# Substitutions in a minibinder against NAD(P)H-quinone oxidoreductase subunit I

The target is NAD(P)H-quinone oxidoreductase subunit I, chloroplastic, from the Asgard group.

Target sequence: MSAVRKPITPKPARKREKVLVILQEQCKQCGLCIEFCPKNVLCLTDIYNRKGYHPVTACDIEACVNCEFCERICPDMAIFLADREEAREAYEEGALQEGTVIPEFELEKEKEKEKEKEEK

Starting binder: GEEYLFRRVERVFEFKKLSPEEKKKLPKYIKYNIKKNVDFLKEIYKNLSGELKERFIKKYYRFLYKIFQ

Modelled complex:
Amino acid sequence: MSAVRKPITPKPARKREKVLVILQEQCKQCGLCIEFCPKNVLCLTDIYNRKGYHPVTACDIEACVNCEFCERICPDMAIFLADREEAREAYEEGALQEGTVIPEFELEKEKEKEKEKEEK
Amino acid sequence: GEEYLFRRVERVFEFKKLSPEEKKKLPKYIKYNIKKNVDFLKEIYKNLSGELKERFIKKYYRFLYKIFQ
């Protein structure tokens, strides 16, 4: 008897070349990006920016497919896809503008914290 | 609508007003986003016609000069 099944090995996670960047201080809460996101990645926050609006954030960043619809529709240039390496550089060096969120990097940080807790 | 287009123009213009030294301080990912929006506005302007184009030019002719520099 021989096993016909090939072992299923996980593919290495492939990092996307672009990451979503949200300049929350520029957002005016128009809701267009939320409405037109085909993967329902985006939602409003319950905080206020300096202009008195609830800016958008990514509530399900793992669903994002980098389609750029949000970037094309945003009238305030507040949400866009950036080169991962360039965004990483600014993120690591603390060079992000105030109120900038890069949801994928925040998720990575949260996952690393969870790993550290589990190792204890 | 038309208000959303004009907000994008004004946002691009604010970046165009920065001094060369201030522009050097901008991160690359920001500069690239600005460039994408300049190219988008150039394409929109190319495809405008008639009365809408005249209103756009009248309101933003100084921005257009700086955008197309």
């Amino acid at each position: 008897m021989s096993a016909v099944r090939k072992p299923i090995t996980p593919k290495p996670a492939r990092k996307r070349e672009k990451v979503l960047v949200i300049l929350q201080e520029q957002c005016k809460q128009c809701g267009l990006c939320i409405e037109f996101c085909p993967k329902n990645v985006l939602c409003l926050t319950d905080i206020y920016n300096r202009k008195g609006y609830h800016p958008v954030t990514a509530c399900d960043i793992e669903a994002c497919v980098n389609c750029e619809f949000c970037e094309r529709i945003c009238p305030d240039m507040a949400i866009f896809l950036a080169d991962r390496e360039e965004a990483r550089e600014a993120y690591e060096e603390g060079a992000l503008q105030e109120g900038t969120v890069i949801p994928e990097f925040e998720l990575e940080k949260e996952k690393e914290k969870e790993k550290e807790k589990e190792e204890k | 609508g038309e208000e959303y287009l004009f907000r994008r123009v004004e946002r691009v213009f604010e970046f165009k007003k920065l001094s060369p030294e201030e522009k050097k301080k901008l991160p690359k990912y920001i500069k690239y986003n600005i460039k994408k929006n300049v190219d988008f506005l150039k394409e929109i302007y190319k495809n405008l016609s008639g009365e809408l184009k005249e209103r756009f030019i009248k309101k933003y002719y100084r921005f257009l000069y700086k955008i197309f520099q």

Every structure and every effect on binding described here comes from computation, not from experiment.

## 1. p.Arg7Ser/p.Lys28Tyr

The first variant combines p.Arg7Ser in the binder's helix 1 with p.Lys28Tyr in helix 3, and the modelled interaction gets weaker. In the starting design, binder Arg7 forms a salt bridge with target Asp76 and rests against target Pro75, while binder Lys28 lies against target Glu86. The variant cannot be placed reliably on the target. Removing positive charges beside acidic residues may be responsible, but the two effects cannot be separated.

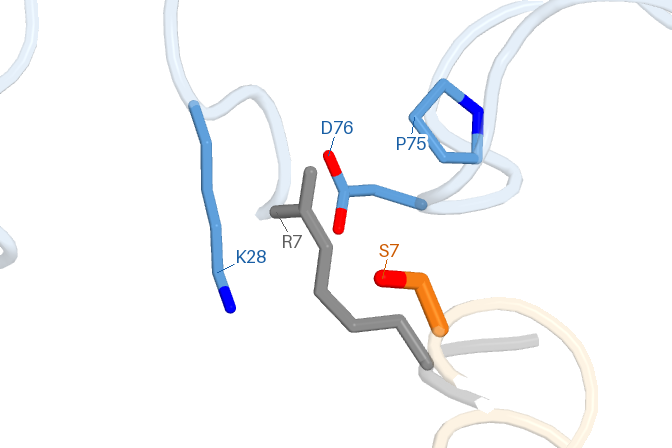
The p.Arg7Ser site, with the old side chain in gray, the new one in orange, and target Lys28, Pro75 and Asp76 in blue. Only one of the repeated predictions is pictured each time, with dashes for its possible hydrogen bonds; a bond that most other predictions lack is treated as absent in the text.

## 2. p.Arg7Ile

With p.Arg7Ile alone, the design is less likely to bind, by the model. Again no dependable binding orientation emerges. Isoleucine is branched and nonpolar, so it probably cannot replace the long, charged side chain that reaches target Asp76. The starting sequence remains the best design so far.

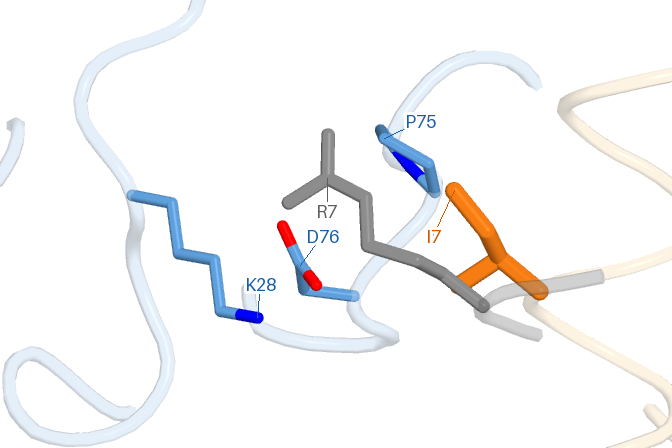
The p.Arg7Ile site beside target Lys28, Pro75 and Asp76.

## 3. p.Tyr32Asp

Introducing p.Tyr32Asp into helix 3 strengthens the modelled interaction. Binder Tyr32 only grazes target Lys18, and the new aspartate sits near target Glu86, a pairing of like charges that does not explain the gain. The benefit may be indirect: binder Lys28 gains a salt bridge to target Glu86, binder Tyr29 packs against that same glutamate, and binder Pro27 meets target Ala90, although binder Lys36 loses its packing against target Glu71. Asp32 is carried forward.

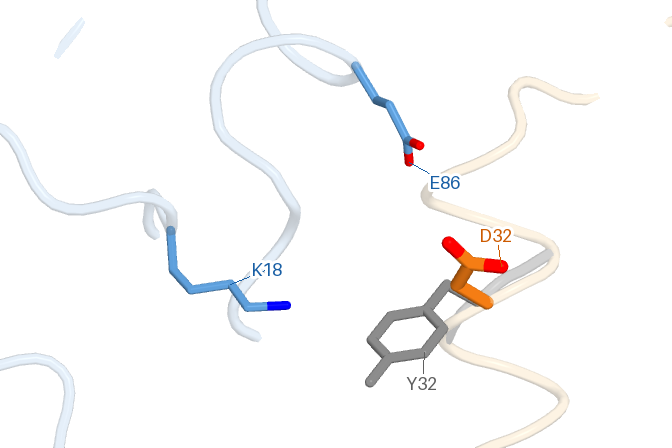
The p.Tyr32Asp site with target Lys18 and Glu86.

## 4. p.Phe40Gln

The helix 3 substitution p.Phe40Gln gives a weaker modelled interaction than the best design so far. Binder Phe40 makes only light contact with target Arg72, and glutamine just brushes target Glu71 and Arg72. Farther away, binder Arg8 shifts its packing from target Met77 to Pro75 and loses a hydrogen bond to the backbone of target Cys74. The aromatic ring may help seat the binder despite its modest direct contact.

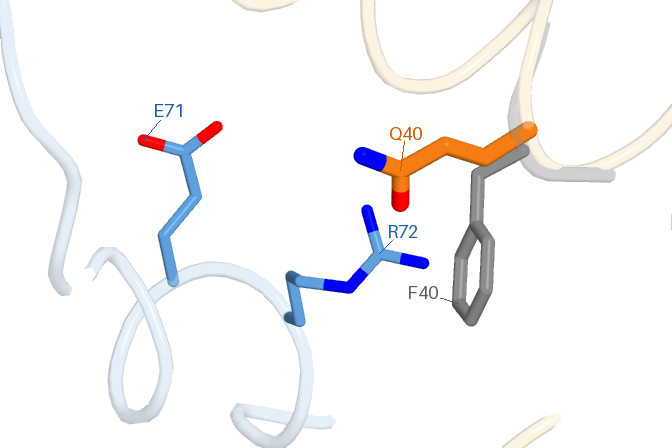
The p.Phe40Gln site next to target Glu71 and Arg72.

## 5. p.Arg7Lys/p.Lys36Arg

The pair p.Arg7Lys/p.Lys36Arg leaves the design far less likely to bind, by the model. Beforehand, binder Arg7 pairs with target Asp76, while binder Lys36 in helix 3 forms a salt bridge with target Glu71 and a hydrogen bond to the backbone of target Leu81. The variant's placement is too uncertain to assign new contacts. Both substitutions preserve charge, which suggests that side-chain geometry matters at one or both positions.

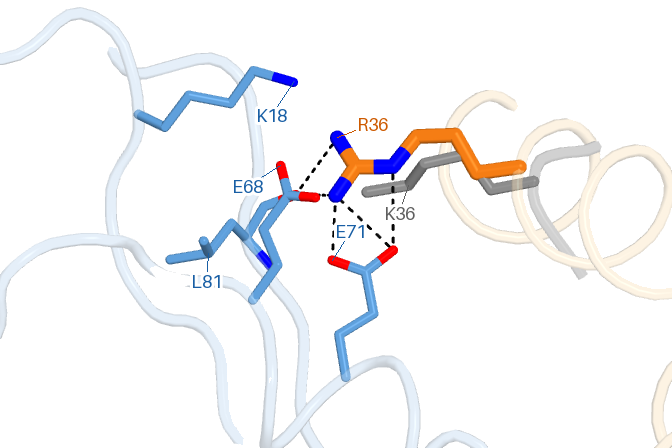
The p.Lys36Arg site among target Lys18, Glu68, Glu71 and Leu81.

## 6. p.Arg8Phe

With p.Arg8Phe in helix 1, the modelled interaction becomes much weaker. Binder Arg8 donates hydrogen bonds to the backbone of target Arg72 and Cys74 and lies against target Met77, while its own backbone bonds to that of target Pro75. A phenyl ring offers backbone carbonyls no comparable donor, which may be why the variant has no well-defined position on the target.

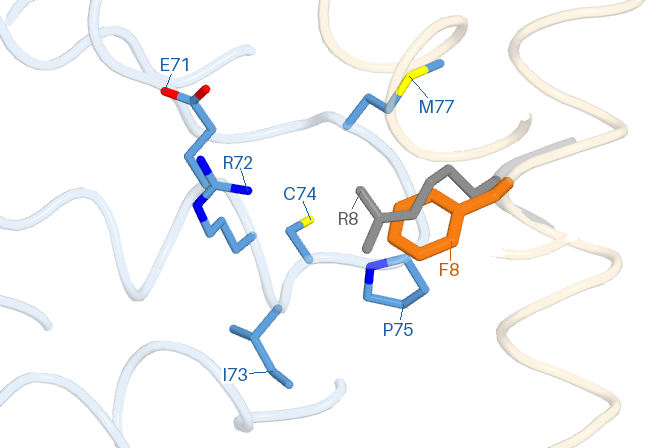
The p.Arg8Phe site with target Glu71 through Pro75 and Met77.

## 7. p.Arg11Asn/p.Phe13Leu

Two helix 1 substitutions, p.Arg11Asn/p.Phe13Leu, make the design far more likely to bind, by the model. Binder Arg11 forms a salt bridge with target Asp76 but also sits near the positive charges of target Lys28 and Lys51. Asn11 keeps the packing against target Met77 and makes hydrogen bonds to target Asp76 and the backbone of Pro75.

A short, neutral amide plausibly satisfies this target loop without repelling the lysines. Binder residue 13 has no persistent target contact in either form, but a contribution from leucine cannot be excluded. Both substitutions join Asp32 in the best design so far.

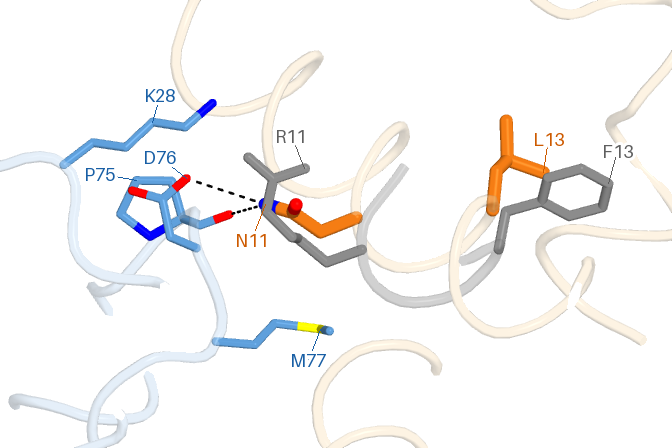
The p.Arg11Asn/p.Phe13Leu sites with target Lys28, Pro75, Asp76 and Met77.

## 8. p.Arg8Leu/p.Asn11Glu

The modelled interaction weakens sharply with p.Arg8Leu/p.Asn11Glu. Binder Leu8 retains the main-chain hydrogen bond to target Pro75 and packs against target Met77, but lacks arginine's bonds to the backbone of target Arg72 and Cys74. Binder Glu11 gives up asparagine's hydrogen bonds and brings a negative charge close to target Asp76. Either change could be costly, and neither is kept.

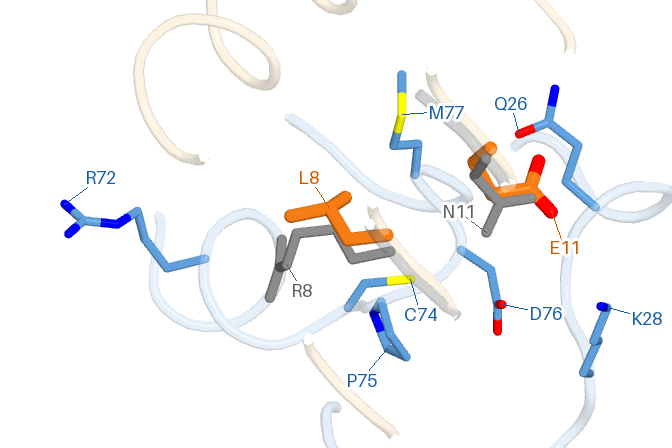
The p.Arg8Leu/p.Asn11Glu sites with target residues including Arg72, Cys74, Pro75, Asp76 and Met77.

## 9. p.Leu26Asn/p.Lys36Ser

A variant carrying p.Leu26Asn/p.Lys36Ser is much less likely to bind, by the model. Binder Leu26, in the loop before helix 3, has only a glancing contact with target Gln97, which asparagine does not maintain. Binder Ser36 scarcely reaches target Glu71, so the salt bridge disappears along with the hydrogen bond to target Leu81. The loss of lysine is the likelier cause, although it is not isolated here.

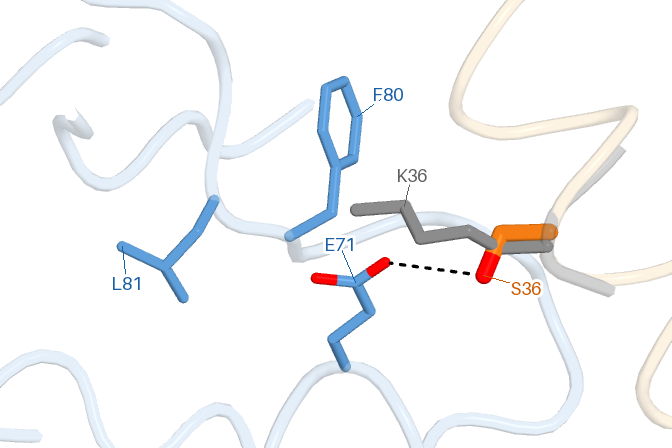
The p.Lys36Ser site near target Glu71, Phe80 and Leu81.

## 10. p.Lys28Asn

On its own, p.Lys28Asn leaves the modelled interaction about the same. Binder Lys28 packs against target Glu86 and forms a salt bridge with it, whereas asparagine makes only marginal contact. The bridge thus appears dispensable, perhaps because water solvates these charges about as well as they stabilize each other. The best design so far is unchanged.

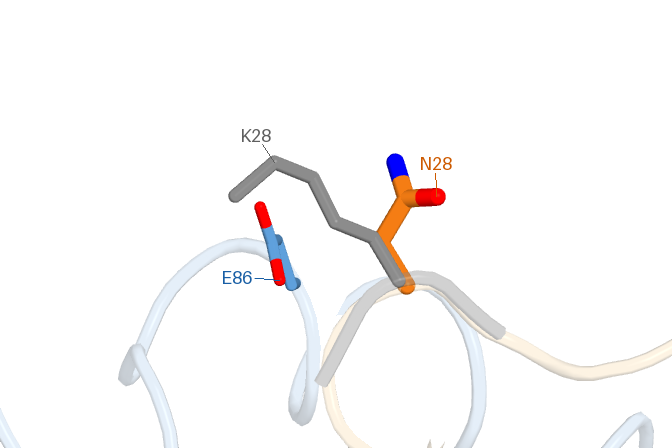
The p.Lys28Asn site beside target Glu86.

## 11. p.Leu26Ile/p.Asn37Met

With p.Leu26Ile/p.Asn37Met, the design is about as likely to bind as before, by the model. Binder Ile26 has no lasting target contact. In helix 3, binder Met37 keeps asparagine's contact with target Met77 and extends to target Pro75. Elsewhere, binder Ile34 gains packing against target Met77, but binder Asn33 loses its hydrogen bond to that residue's backbone. Such gains and losses may cancel, and the pair is not adopted.

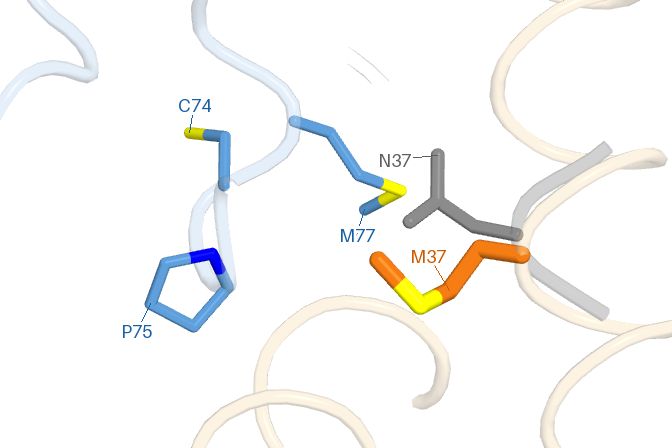
The p.Asn37Met site with target Cys74, Pro75 and Met77.

## 12. p.Pro27Glu/p.Lys36Ser

Combining p.Pro27Glu with p.Lys36Ser greatly weakens the modelled interaction. The binder's loop residue Pro27 has no consistent target contact in the best design so far, whereas Lys36 engages target Glu71 and Leu81. No trustworthy arrangement is predicted for the variant. Its shared serine with variant 9 points toward a need for lysine's reach and charge, though replacing proline could also loosen the loop.

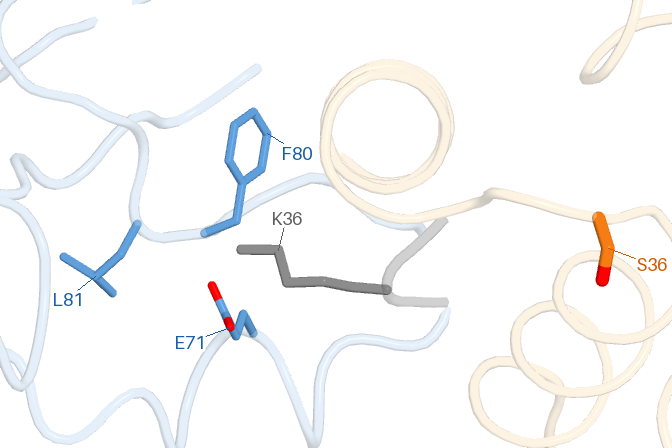
The p.Lys36Ser site with target Glu71, Phe80 and Leu81, shown with the variant laid onto the earlier design's pose.

## 13. p.Arg7Glu/p.Phe40Asn

By the model, p.Arg7Glu/p.Phe40Asn makes binding less likely. Reversing the charge at binder position 7 creates a salt bridge with target Lys28 but sets an acid against target Asp76. Binder Asn40 trades phenylalanine's packing against target Glu71 and Arg72 for a hydrogen bond to the Arg72 backbone, and binder Glu43 loses its salt bridge to that arginine. The new polar contacts apparently fail to repay these losses.

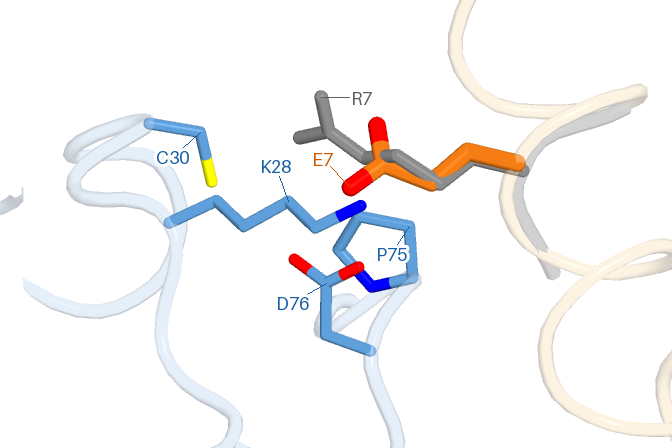
The p.Arg7Glu site among target Lys28, Cys30, Pro75 and Asp76.

## 14. p.Tyr29Phe

The modelled interaction is essentially unchanged by p.Tyr29Phe in helix 3. Binder Tyr29 lies against target Phe80, Ala82, Glu86 and Ala87. Phenylalanine keeps this packing and adds target Ala90 and Leu96, while a backbone hydrogen bond with target Glu86 is lost. The hydroxyl seems unnecessary on this largely nonpolar patch, but removing it brings no clear advantage, and Tyr29 stays.

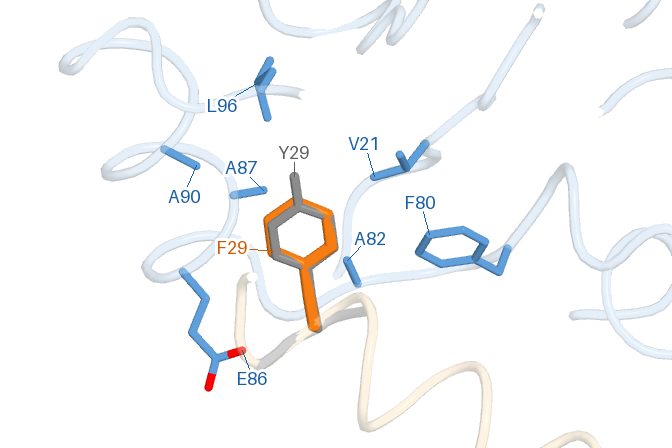
The p.Tyr29Phe site with target residues including Phe80, Ala82, Glu86, Ala90 and Leu96.

## 15. p.Tyr29Phe/p.Asp32Arg

When p.Tyr29Phe is joined by p.Asp32Arg, the modelled interaction gets weaker. Since Phe29 alone is neutral, the result implicates Arg32. Yet this binder arginine replaces a like-charge pairing with a salt bridge to target Glu86. Binder Lys28 loses its own bridge to that glutamate, a loss tolerated in variant 10, so the local contacts do not explain the outcome. A shift in helix 1 may contribute, as binder Tyr4 and Arg7 lose packing against target Cys30 and Asp76, respectively.

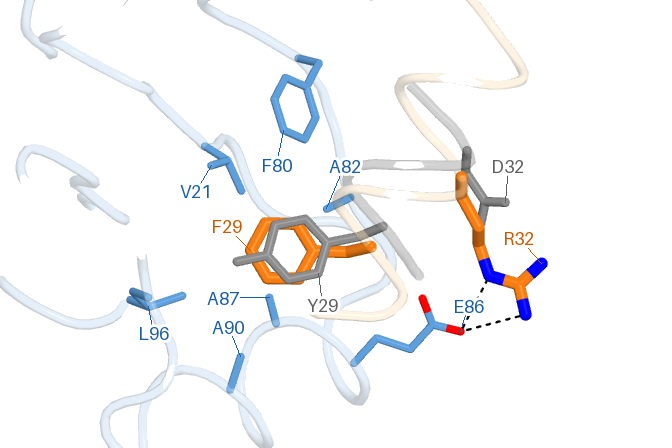
The p.Tyr29Phe/p.Asp32Arg sites with target residues including Val21, Phe80, Glu86 and Leu96.

## 16. p.Tyr29Thr

After p.Tyr29Thr, the modelled likelihood of binding stays roughly level. Of tyrosine's partners, the smaller threonine retains only target Phe80. Neighboring residues may compensate, because binder Pro27 now meets target Ala90 and Ala95, and binder Ile30 reaches target Leu96. An aromatic ring appears optional here, although the best design so far keeps it.

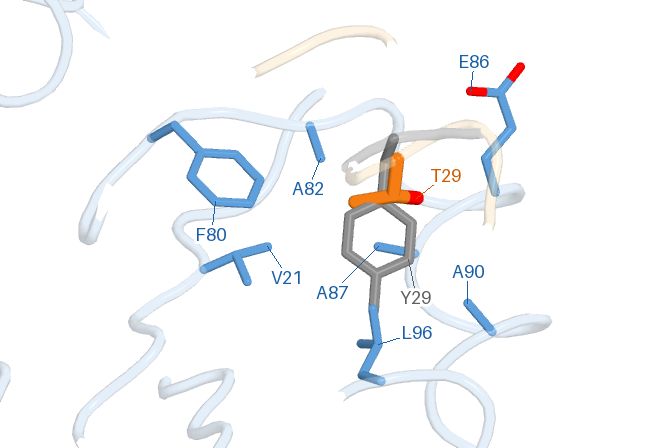
The p.Tyr29Thr site with target residues including Phe80, Ala82, Ala87, Ala90 and Leu96.

## 17. p.Arg7Lys

The single substitution p.Arg7Lys makes the design less likely to bind, by the model. Binder Lys7 still lies against target Pro75 and Asp76, but it loses the salt bridge to Asp76 and the packing against target Lys28. The hydrogen bond from binder Asn33 to target Met77 also disappears. Positive charge alone seems insufficient, and arginine's broad guanidinium group probably meets the carboxylate with better geometry.

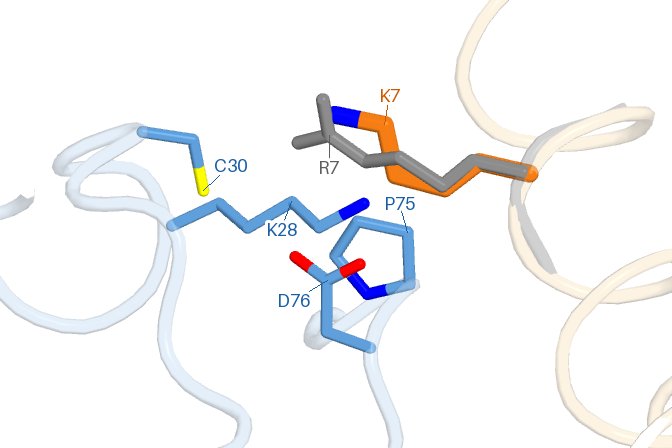
The p.Arg7Lys site beside target Lys28, Cys30, Pro75 and Asp76.

## 18. p.Lys28Ser/p.Ile34Val

With p.Lys28Ser/p.Ile34Val in helix 3, the modelled interaction gets stronger. Binder Ser28 gives up the salt bridge and only skims target Glu86, while binder Val34 packs against target Met77, which isoleucine hardly reaches. Binder Leu26 and Pro27 gain packing against target Gln97 and Ala90, respectively. At target Asp76, binder Asn11 exchanges a hydrogen bond for packing, and binder Arg7 loses packing but keeps its salt bridge. Smaller side chains may let helix 3 settle more snugly, though neither substitution can be credited alone. Both are kept.

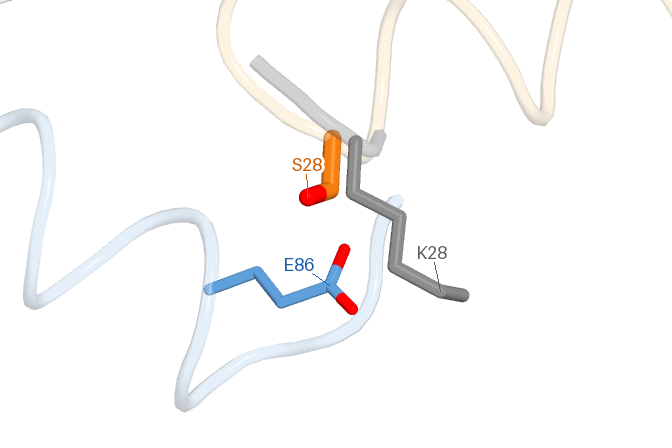
The p.Lys28Ser site next to target Glu86.

## The final design and what the target favors

Variant 18 is the best design overall. It carries p.Arg11Asn/p.Phe13Leu/p.Lys28Ser/p.Tyr32Asp/p.Ile34Val, has a confidently predicted interface, and is far more likely to bind than the start, by the model.

Final binder: GEEYLFRRVENVLEFKKLSPEEKKKLPSYIKDNVKKNVDFLKEIYKNLSGELKERFIKKYYRFLYKIFQ

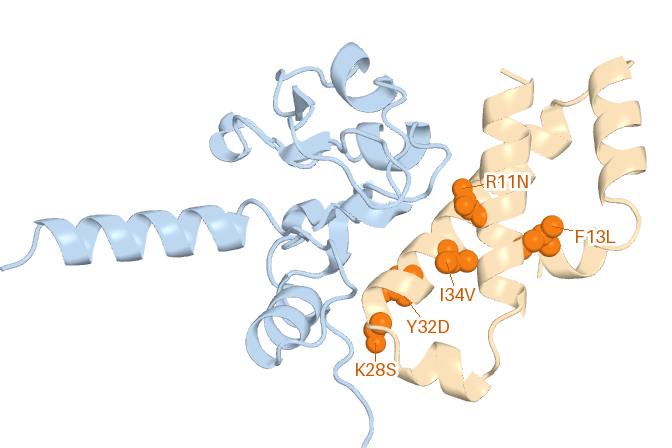
The whole final complex, with the target in pale blue, the binder in pale orange, and side chains that differ from the start as orange spheres.

In helix 1, the predictions favor precise polar contacts with the target stretch from Arg72 to Met77. Binder Arg7 pairs with target Asp76, binder Arg8 donates hydrogen bonds to the target backbone, and a small neutral amide appears to suit position 11. Binder Tyr4 adds packing against target Cys30, Leu32 and Pro75, although no variant tests it.

In helix 3, they favor binder Lys36 for target Glu71 and Leu81, and the aromatic binder Phe40 against target Glu71 and Arg72. Binder Ser28 and Val34 are favored as a pair, and aspartate is preferred at position 32 for reasons the contacts leave unclear. Position 29 accepts tyrosine, phenylalanine or threonine against target Phe80.

The predictions argue against replacing binder Arg7, even with lysine, placing a nonpolar residue at position 8, or putting an amide at position 40. Paired substitutions also caution against an acid at position 11 and against replacing Lys36. Salt bridges to target Glu86 bring no evident predicted benefit.